The target is a bacterial thiamine-binding protein domain-containing protein, and the sequence used here may represent a single domain of it. The site lies across a helix and neighbouring β-strands, and the binder is a 63-residue minibinder.

Target sequence: MLAEIQVVPRPVGTADDRYKHVDAAIAVIQASGLRFEVHALGTVVEGPADKVWLLLQAVHQATLEAGAERTLSIIKVSSGAQAGGPSVADLVRKFRP

Starting binder sequence: MTAKEFVENFLKSDDDAEIMIEISAKSPPYVKLIEEVVKKYDDFEIKKYREGDSTIVIIRRKQ

Predicted complex (target, then binder):
């Protein structure tokens, strides 16, 4: 399963840590053990569908647990046939070089 | 966790949050699954939009 997630927490952070709530979400992705790539407007994750859905929930919740009053999560899902489907590495290589 | 469990967990939460999901045509039939789940919850609304070959689904708590 390939997915991209952008979280938009309100507020995005605190006076002492302006992006605390967004950074909490990114830290969850970084600790997940799944393949990921951080982009300007979101993060692409790739893995088994059950693990990706669990991660997406954990990412959304991390903003709220960090202190956000509310969060919008914007999710893109591309889950074609498992055999021959693109990976994050394949997509990045295709468009970067 | 399944796509159904993901949506159910969001709908059961007490937070004031919103989820927008863009689902490609190549994906499993998540749009129908999400609609069926959300219909069970009177305090949430669902909106659908076509975007090319994708469907955008927005789930938010009713005001």
């Amino acid at each position: 399963m390939l997915a991209e997630i952008q979280v938009v927490p309100r507020p995005v952070g605190t006076a002492d840590d302006r992006y605390k709530h967004v950074d909490a979400a990114i830290a969850v992705i970084q600790a997940s053990g799944l393949r990921f790539e951080v982009h300007a407007l979101g993060t692409v994750v790739e893995g088994p569908a059950d693990k990706v859905w669990l991660l997406l929930q954990a990412v959304h919740q991390a903003t709220l647990e960090a202190g956000a009053e509310r969060t919008l999560s914007i999710i893109k899902v591309s889950s074609g046939a498992q055999a021959g489907g693109p990976s994050v590495a394949d997509l990045v290589r295709k468009f970067r070089p | 966790m399944t796509a159904k469990e993901f949506v159910e967990n969001f709908l059961k939460s007490d937070d004031d949050a919103e989820i927008m999901i863009e689902i490609s045509a190549k994906s499993p039939p998540y749009v129908k699954l999400i609609e069926e789940v959300v219909k069970k919850y009177d305090d949430f609304e669902i909106k659908k939009y076509r975007e090319g070959d994708s469907t955008i689904v927005i789930i938010r708590r009713k005001q």

All structures, and all judgements of whether binding rises, falls or holds, are computed rather than measured. In the starting model, the binder's first strand pairs through backbone hydrogen bonds with target residues T71 to V77, while its N-terminus and first helix rest against the target helix bearing W53 and Q57. Each candidate is made from, and compared with, the working design, meaning the best design found up to that point. Substitutions always refer to the binder.

## Candidate 1: T2F

T2, in the binder's N-terminal loop, only grazes target W53. The computed result for T2F is weaker binding, and the substitution is not kept. The phenyl ring lies against target D50 and W53, and binder S27 gains a hydrogen bond to the backbone of target S79. However, binder M1 loses its backbone hydrogen bond with target D50 and its packing against W53 and L54. The ring probably displaces a more useful neighbour.

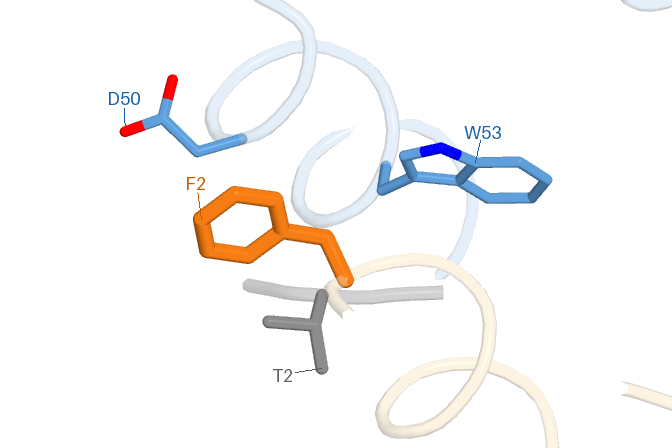
T2F beside target D50 and W53, with the old side chain in gray, the new one in orange and target residues in blue. Dashes in these pictures mark polar contacts in a single prediction; only those that persist from model to model count as bonds in the text.

## Candidate 2: I23E and K26D

Binder I23, in the first strand, makes marginal contact with target V77, as does K26, in the following loop, with target S79. Under I23E and K26D, predicted binding is better, and this candidate becomes the working design. E23 packs against target V77 and S79 and hydrogen-bonds to S79. D26 has no stable partner, and binder Y30 loses contact with target V77. Glutamate plausibly suits this spot by offering methylene groups to the valine and a carboxylate to the serine, although the effects of the two substitutions cannot be separated.

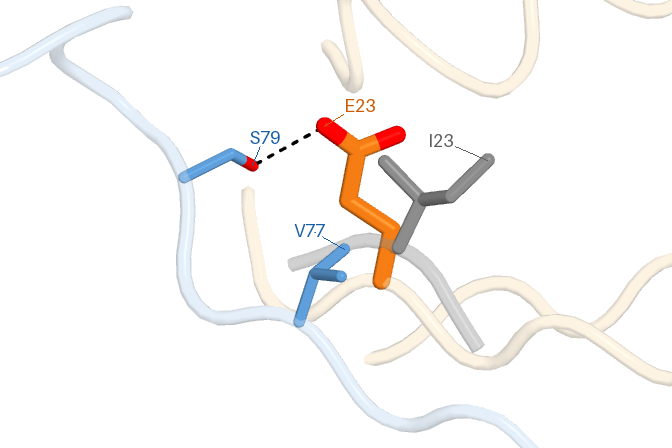
I23E with target V77 and S79.

## Candidate 3: D16N

D16, in the loop before the binder's first strand, rests against target R70 and forms a salt bridge with it. In summary, D16N is a predicted setback, so aspartate stays. Asparagine retains the packing but, being neutral, cannot form the salt bridge. Because the two side chains are so similar in shape, the missing charge is the likely cause.

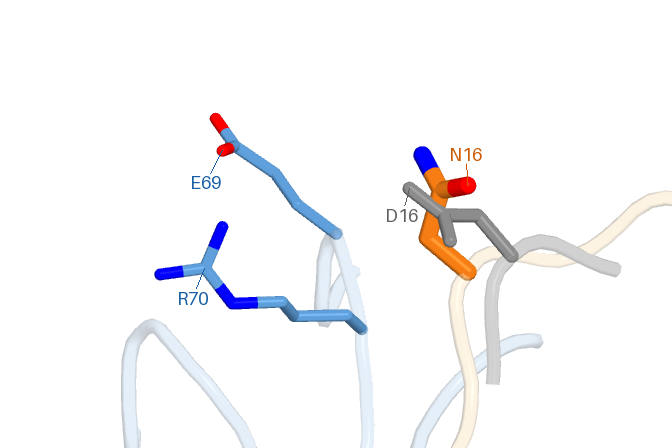
D16N with target E69 and R70.

## Candidate 4: I19N

I19, in the binder's first strand, lightly touches target H60, L72, S73 and I75. Weaker binding is computed for I19N, and it is set aside. Asparagine remains in faint contact with target H60, S73 and I75, so the contacts explain little. An amide may be costly to bury in this partly nonpolar setting, and asparagine also favors strand geometry less than isoleucine does.

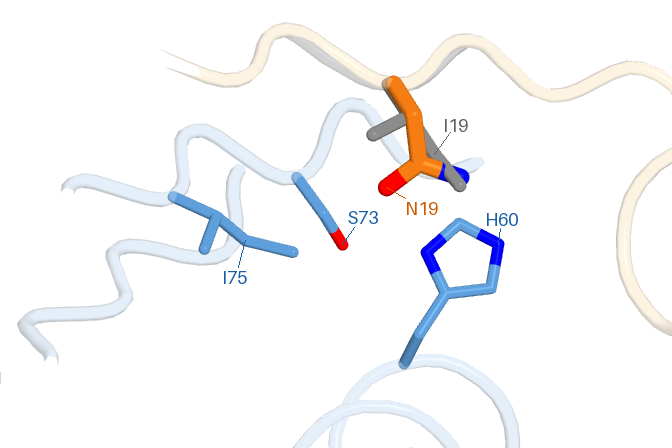
I19N with target H60, S73 and I75.

## Candidate 5: I19R and Y30V

This candidate replaces the lightly engaged I19 together with Y30, which leans on target W53 from the binder's second helix. Under I19R and Y30V, modelled binding is worse, and neither is retained. R19 packs against target H60 and hydrogen-bonds to it, while V30 still reaches W53. Binder D15 gains a hydrogen bond to target H60 and binder A17 settles against target T71, but D16 loses its packing with target R70. The cost of partly burying a charge, or of losing the aromatic ring, may outweigh the added contacts.

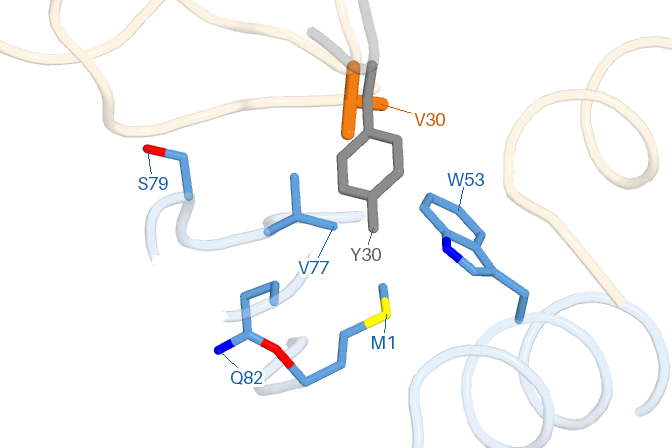
Y30V with target M1, W53, V77, S79 and Q82.

## Candidate 6: A17L and E18K

Binder A17 is a loop residue that brushes target H60 and T71. Next to it, strand residue E18 forms backbone hydrogen bonds with target T71 and S73 and lies against L72. The calculation for A17L with E18K indicates a setback, and the pair is dropped.

The binder shifts on the target. L17 now contacts target S73 and I75, while K18 pairs with the backbone of those residues and packs against I74. Binder M20 loses its backbone bond to target S73, and binder D15 leaves target L64 for H60 and R70. The strand appears to slip into a less favorable register, though either substitution could be responsible.

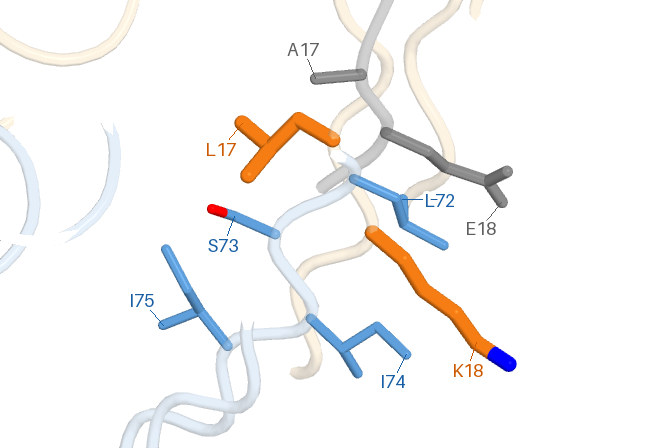
A17L and E18K near target L72, S73, I74 and I75, with the old binder superimposed on the new pose.

## Candidate 7: A3L

A3, in the binder's first helix, sits against target W53. Computation gives weaker binding for A3L, so alanine is kept. Leucine still contacts W53, and the losses appear along the binder's strand: E18 gives up its backbone bond to target T71, E22 its packing with target K76, and E23 its packing with target V77. The branched side chain may alter how the helix sits and thereby loosen the strand.

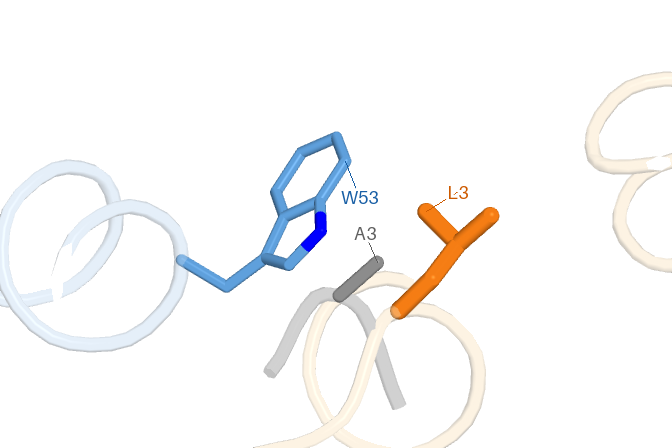
A3L with target W53.

## Candidate 8: M1Y and A3M

Binder M1 forms a backbone hydrogen bond with target D50 and covers W53, L54 and Q57, while binder A3 also touches W53. Under M1Y and A3M, predicted binding is essentially unaffected, and the working design stays as it is. Both new side chains preserve the packing of the old ones, although Y1 lacks the bond to D50. Binder N9 loses its contacts with target Q57, and Y30 regains target V77. Gains and losses may roughly cancel. Position 3 can apparently hold a larger, flexible side chain, at least alongside Y1.

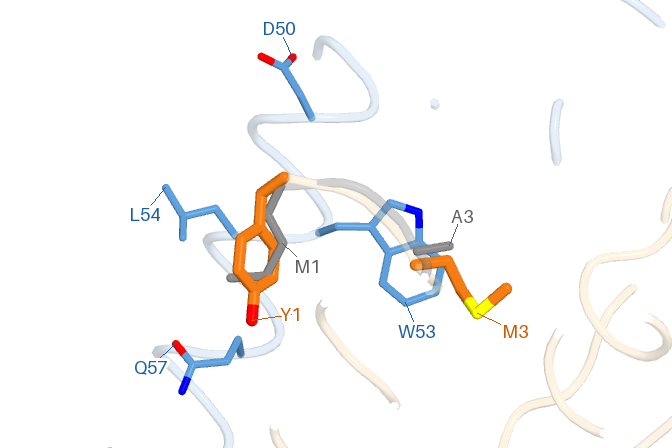
M1Y and A3M with target D50, W53, L54 and Q57.

## Candidate 9: F6R

F6 projects from the binder's first helix into a patch formed by target W53, L56, Q57 and I75. F6R amounts to a large predicted setback and is rejected. The model cannot place this candidate reliably, so no new contacts can be assigned. Phenylalanine probably serves as an anchor between the target's helix and strand, where a charged guanidinium group would be poorly matched to the largely nonpolar surface.

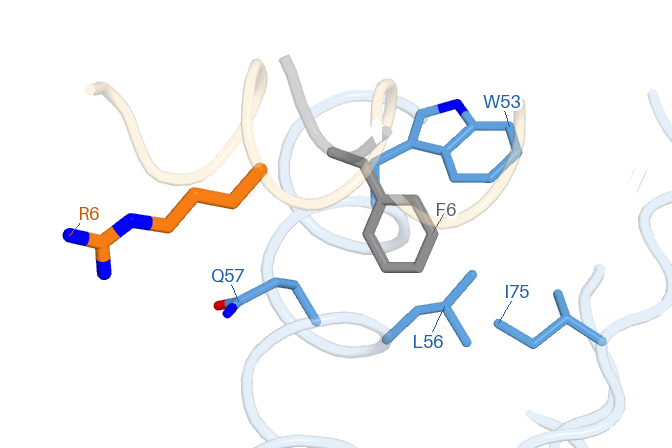
F6R with target W53, L56, Q57 and I75.

## Candidate 10: D15W and E18I

Binder loop residue D15 contacts target L64, and E18 pairs with target T71 and S73 while resting against L72. For D15W with E18I, computed binding is weaker, and neither is carried forward. The pose changes, leaving W15 only skimming target H60 and T71. I18 pairs with target S73 and I75 and packs against I74, taking over contacts previously made by binder M20 and E22. The resemblance to candidate 6 suggests that E18 helps set the strand register, but in both cases a second substitution is present.

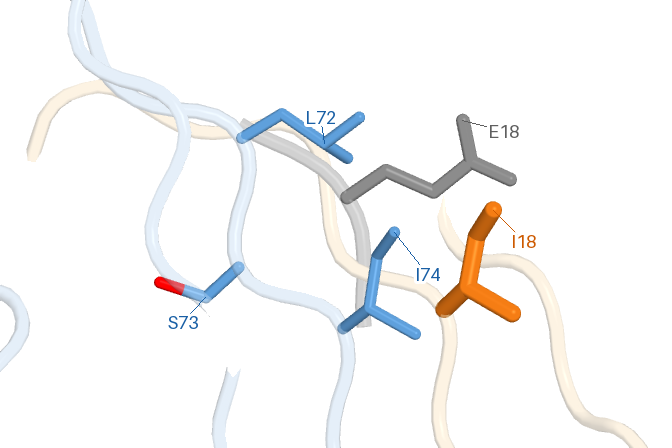
E18I near target L72, S73 and I74, with the old binder overlaid on the new pose.

## Candidate 11: A25L

A25, in the loop after the binder's first strand, lies against target S79. Under A25L, binding is expected to be worse, and alanine remains. Leucine finds no lasting contact, binder E23 loses its packing with target V77, and binder S24 loses its backbone bond to the same residue. The substitution seems to fray this end of the paired strand.

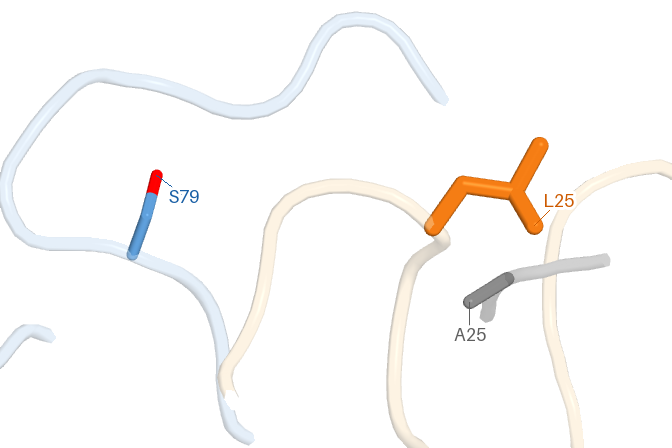
A25L with target S79.

## Candidate 12: S24L

S24, at the end of the binder's first strand, pairs with the backbone of target V77 and makes a backbone hydrogen bond to S79. The prediction for S24L is a large improvement, and it enters the working design. L24 keeps the pairing with V77 but not the bond to S79, and binder I19 now packs against target H60. These modest changes do not account for the size of the effect. Leucine may stabilize the strand or shield its backbone hydrogen bonds from water.

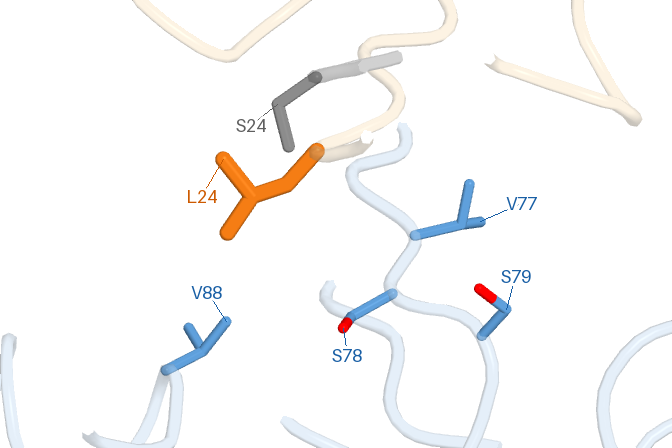
S24L with target V77, S78, S79 and V88.

## Candidate 13: D16N

D16N is now made in the design containing L24, where D16 rests against target R70 and forms a backbone hydrogen bond with T71. Much weaker binding is computed, and aspartate is again retained. N16 preserves both interactions, so the contacts offer no explanation. Attraction between aspartate and target R70, which can act even without a direct salt bridge, would be consistent with both tests of this substitution.

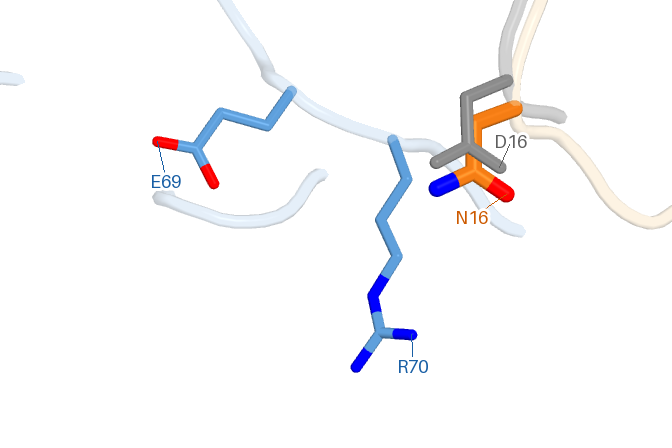
D16N shown alongside target E69 and R70.

## Candidate 14: T2I and F6T

Binder T2 sits at the margin of target W53, whereas F6 engages target W53, L56, Q57 and I75. Under T2I and F6T, predicted binding is far worse, and both are discarded. I2 remains peripheral, and T6 reaches only W53 and Q57. The binder repositions, bringing its F10 onto target Q57 and I75 and its D16 into a salt bridge with target R70, while binder M1 loses target D50, W53 and L54. Threonine is probably too small to span the patch that phenylalanine covers, although T2I may also contribute.

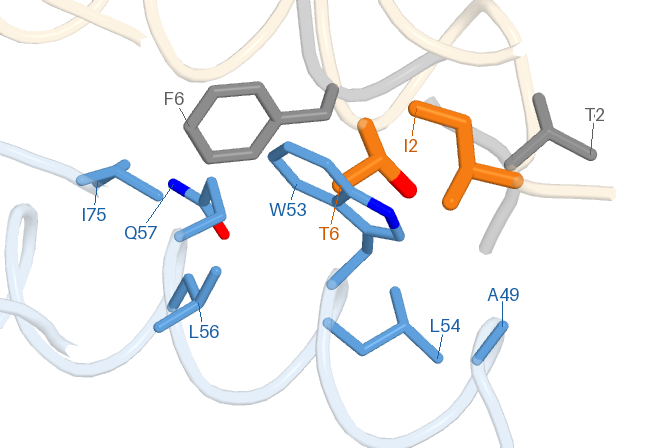
T2I and F6T with target A49, W53, L54, L56, Q57 and I75.

## Candidate 15: A25P

In the current working design, loop residue A25 has no persistent contact with the target. In summary, A25P is a large modelled setback and is not adopted. Proline makes no steady contact either. Binder L24 gains packing with target S78, but D16 loses its backbone bond to target T71, I19 parts from target H60, and E23 from target V77. Proline restricts the backbone and may, like leucine at this position, disturb the seating of the preceding strand.

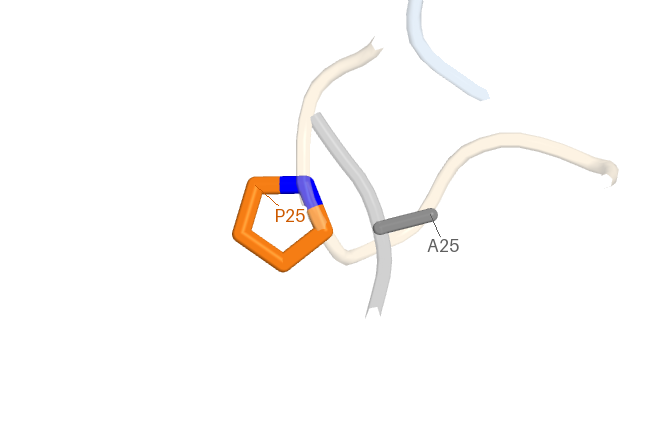
A25P, with no target residue near enough to be drawn.

## Candidate 16: P29G and K32P

P29 and K32 lie in the binder's second helix, and neither contacts the target consistently. Computed binding for P29G with K32P is much weaker, so the working design is unchanged. The new residues also stay off the interface. Binder D26 gains a backbone hydrogen bond to target S79, and I19 loses its packing with target H60. The likely cause lies in the binder's own fold, since glycine adds flexibility and proline can interrupt a helix.

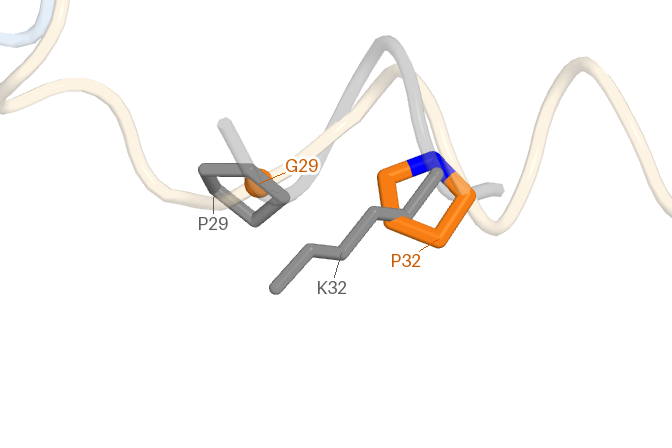
P29G and K32P, with no target residue close enough to appear.

## Candidate 17: A17S

A17, just before the binder's first strand, makes only glancing contact with target H60 and T71. Under A17S, predicted binding is better, and the substitution is kept. Serine packs against target T71 and hydrogen-bonds to its backbone. Meanwhile binder D15 leaves target L64, and D16 loses its packing with target R70 and its backbone bond to T71. A small hydroxyl-bearing side chain plausibly satisfies the exposed strand edge while allowing the loop to relax.

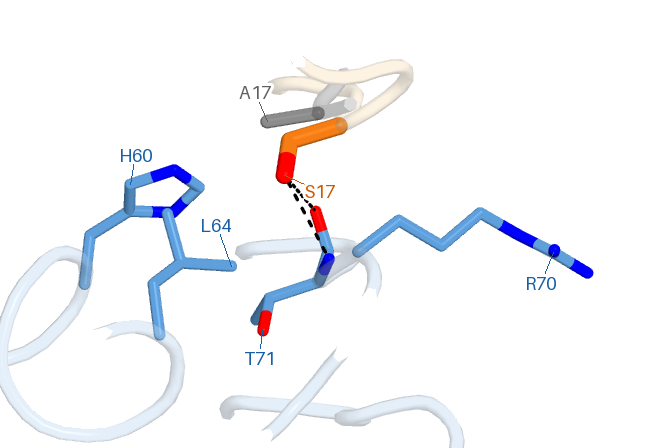
A17S with target H60, L64, R70 and T71.

## The resulting design

The best design overall is candidate 17, which carries A17S, I23E, S24L and K26D. It is predicted to bind far better than the starting design, and its interface is modelled with confidence.

Final binder sequence: MTAKEFVENFLKSDDDSEIMIEELADSPPYVKLIEEVVKKYDDFEIKKYREGDSTIVIIRRKQ

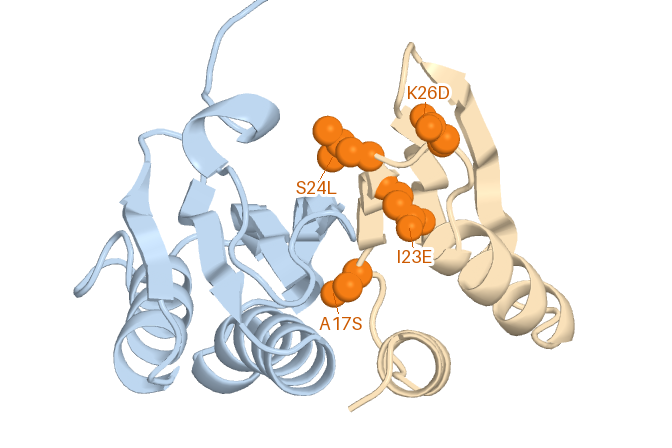
The whole final complex, with the target in pale blue, the binder in pale orange and side chains that differ from the start as orange spheres.

## What the predictions favor

The predictions favor a binder that extends the target's sheet and covers the adjacent helix. Binder E18, M20, E22 and L24 supply the backbone pairing with target T71, S73, I75 and V77. An aromatic residue at binder position 6 spans target W53, L56, Q57 and I75, supported by nonpolar packing from binder M1, A3 and Y30 around W53.

Along the binder's strand, the models prefer a small hydrogen-bonding serine at position 17 and hydrophobic side chains at 19 and 24, with leucine at 24 giving the largest predicted gain. Glutamate at 23 and aspartate at 26 are favored as a pair. Aspartate is preferred to asparagine at 16, near target R70, although that comparison precedes the loop rearrangement that accompanies S17.

The predictions argue against a charged or small polar residue at binder position 6, phenylalanine at 2, leucine at 3, leucine or proline at 25, and the combination of glycine and proline substitutions in the second helix. Replacing E18 also warrants caution, because both candidates that do so slip out of register. Added contacts alone are a poor guide: several candidates gain them yet are predicted to bind more weakly, often where the strand pairing or the packing around target W53 is disturbed.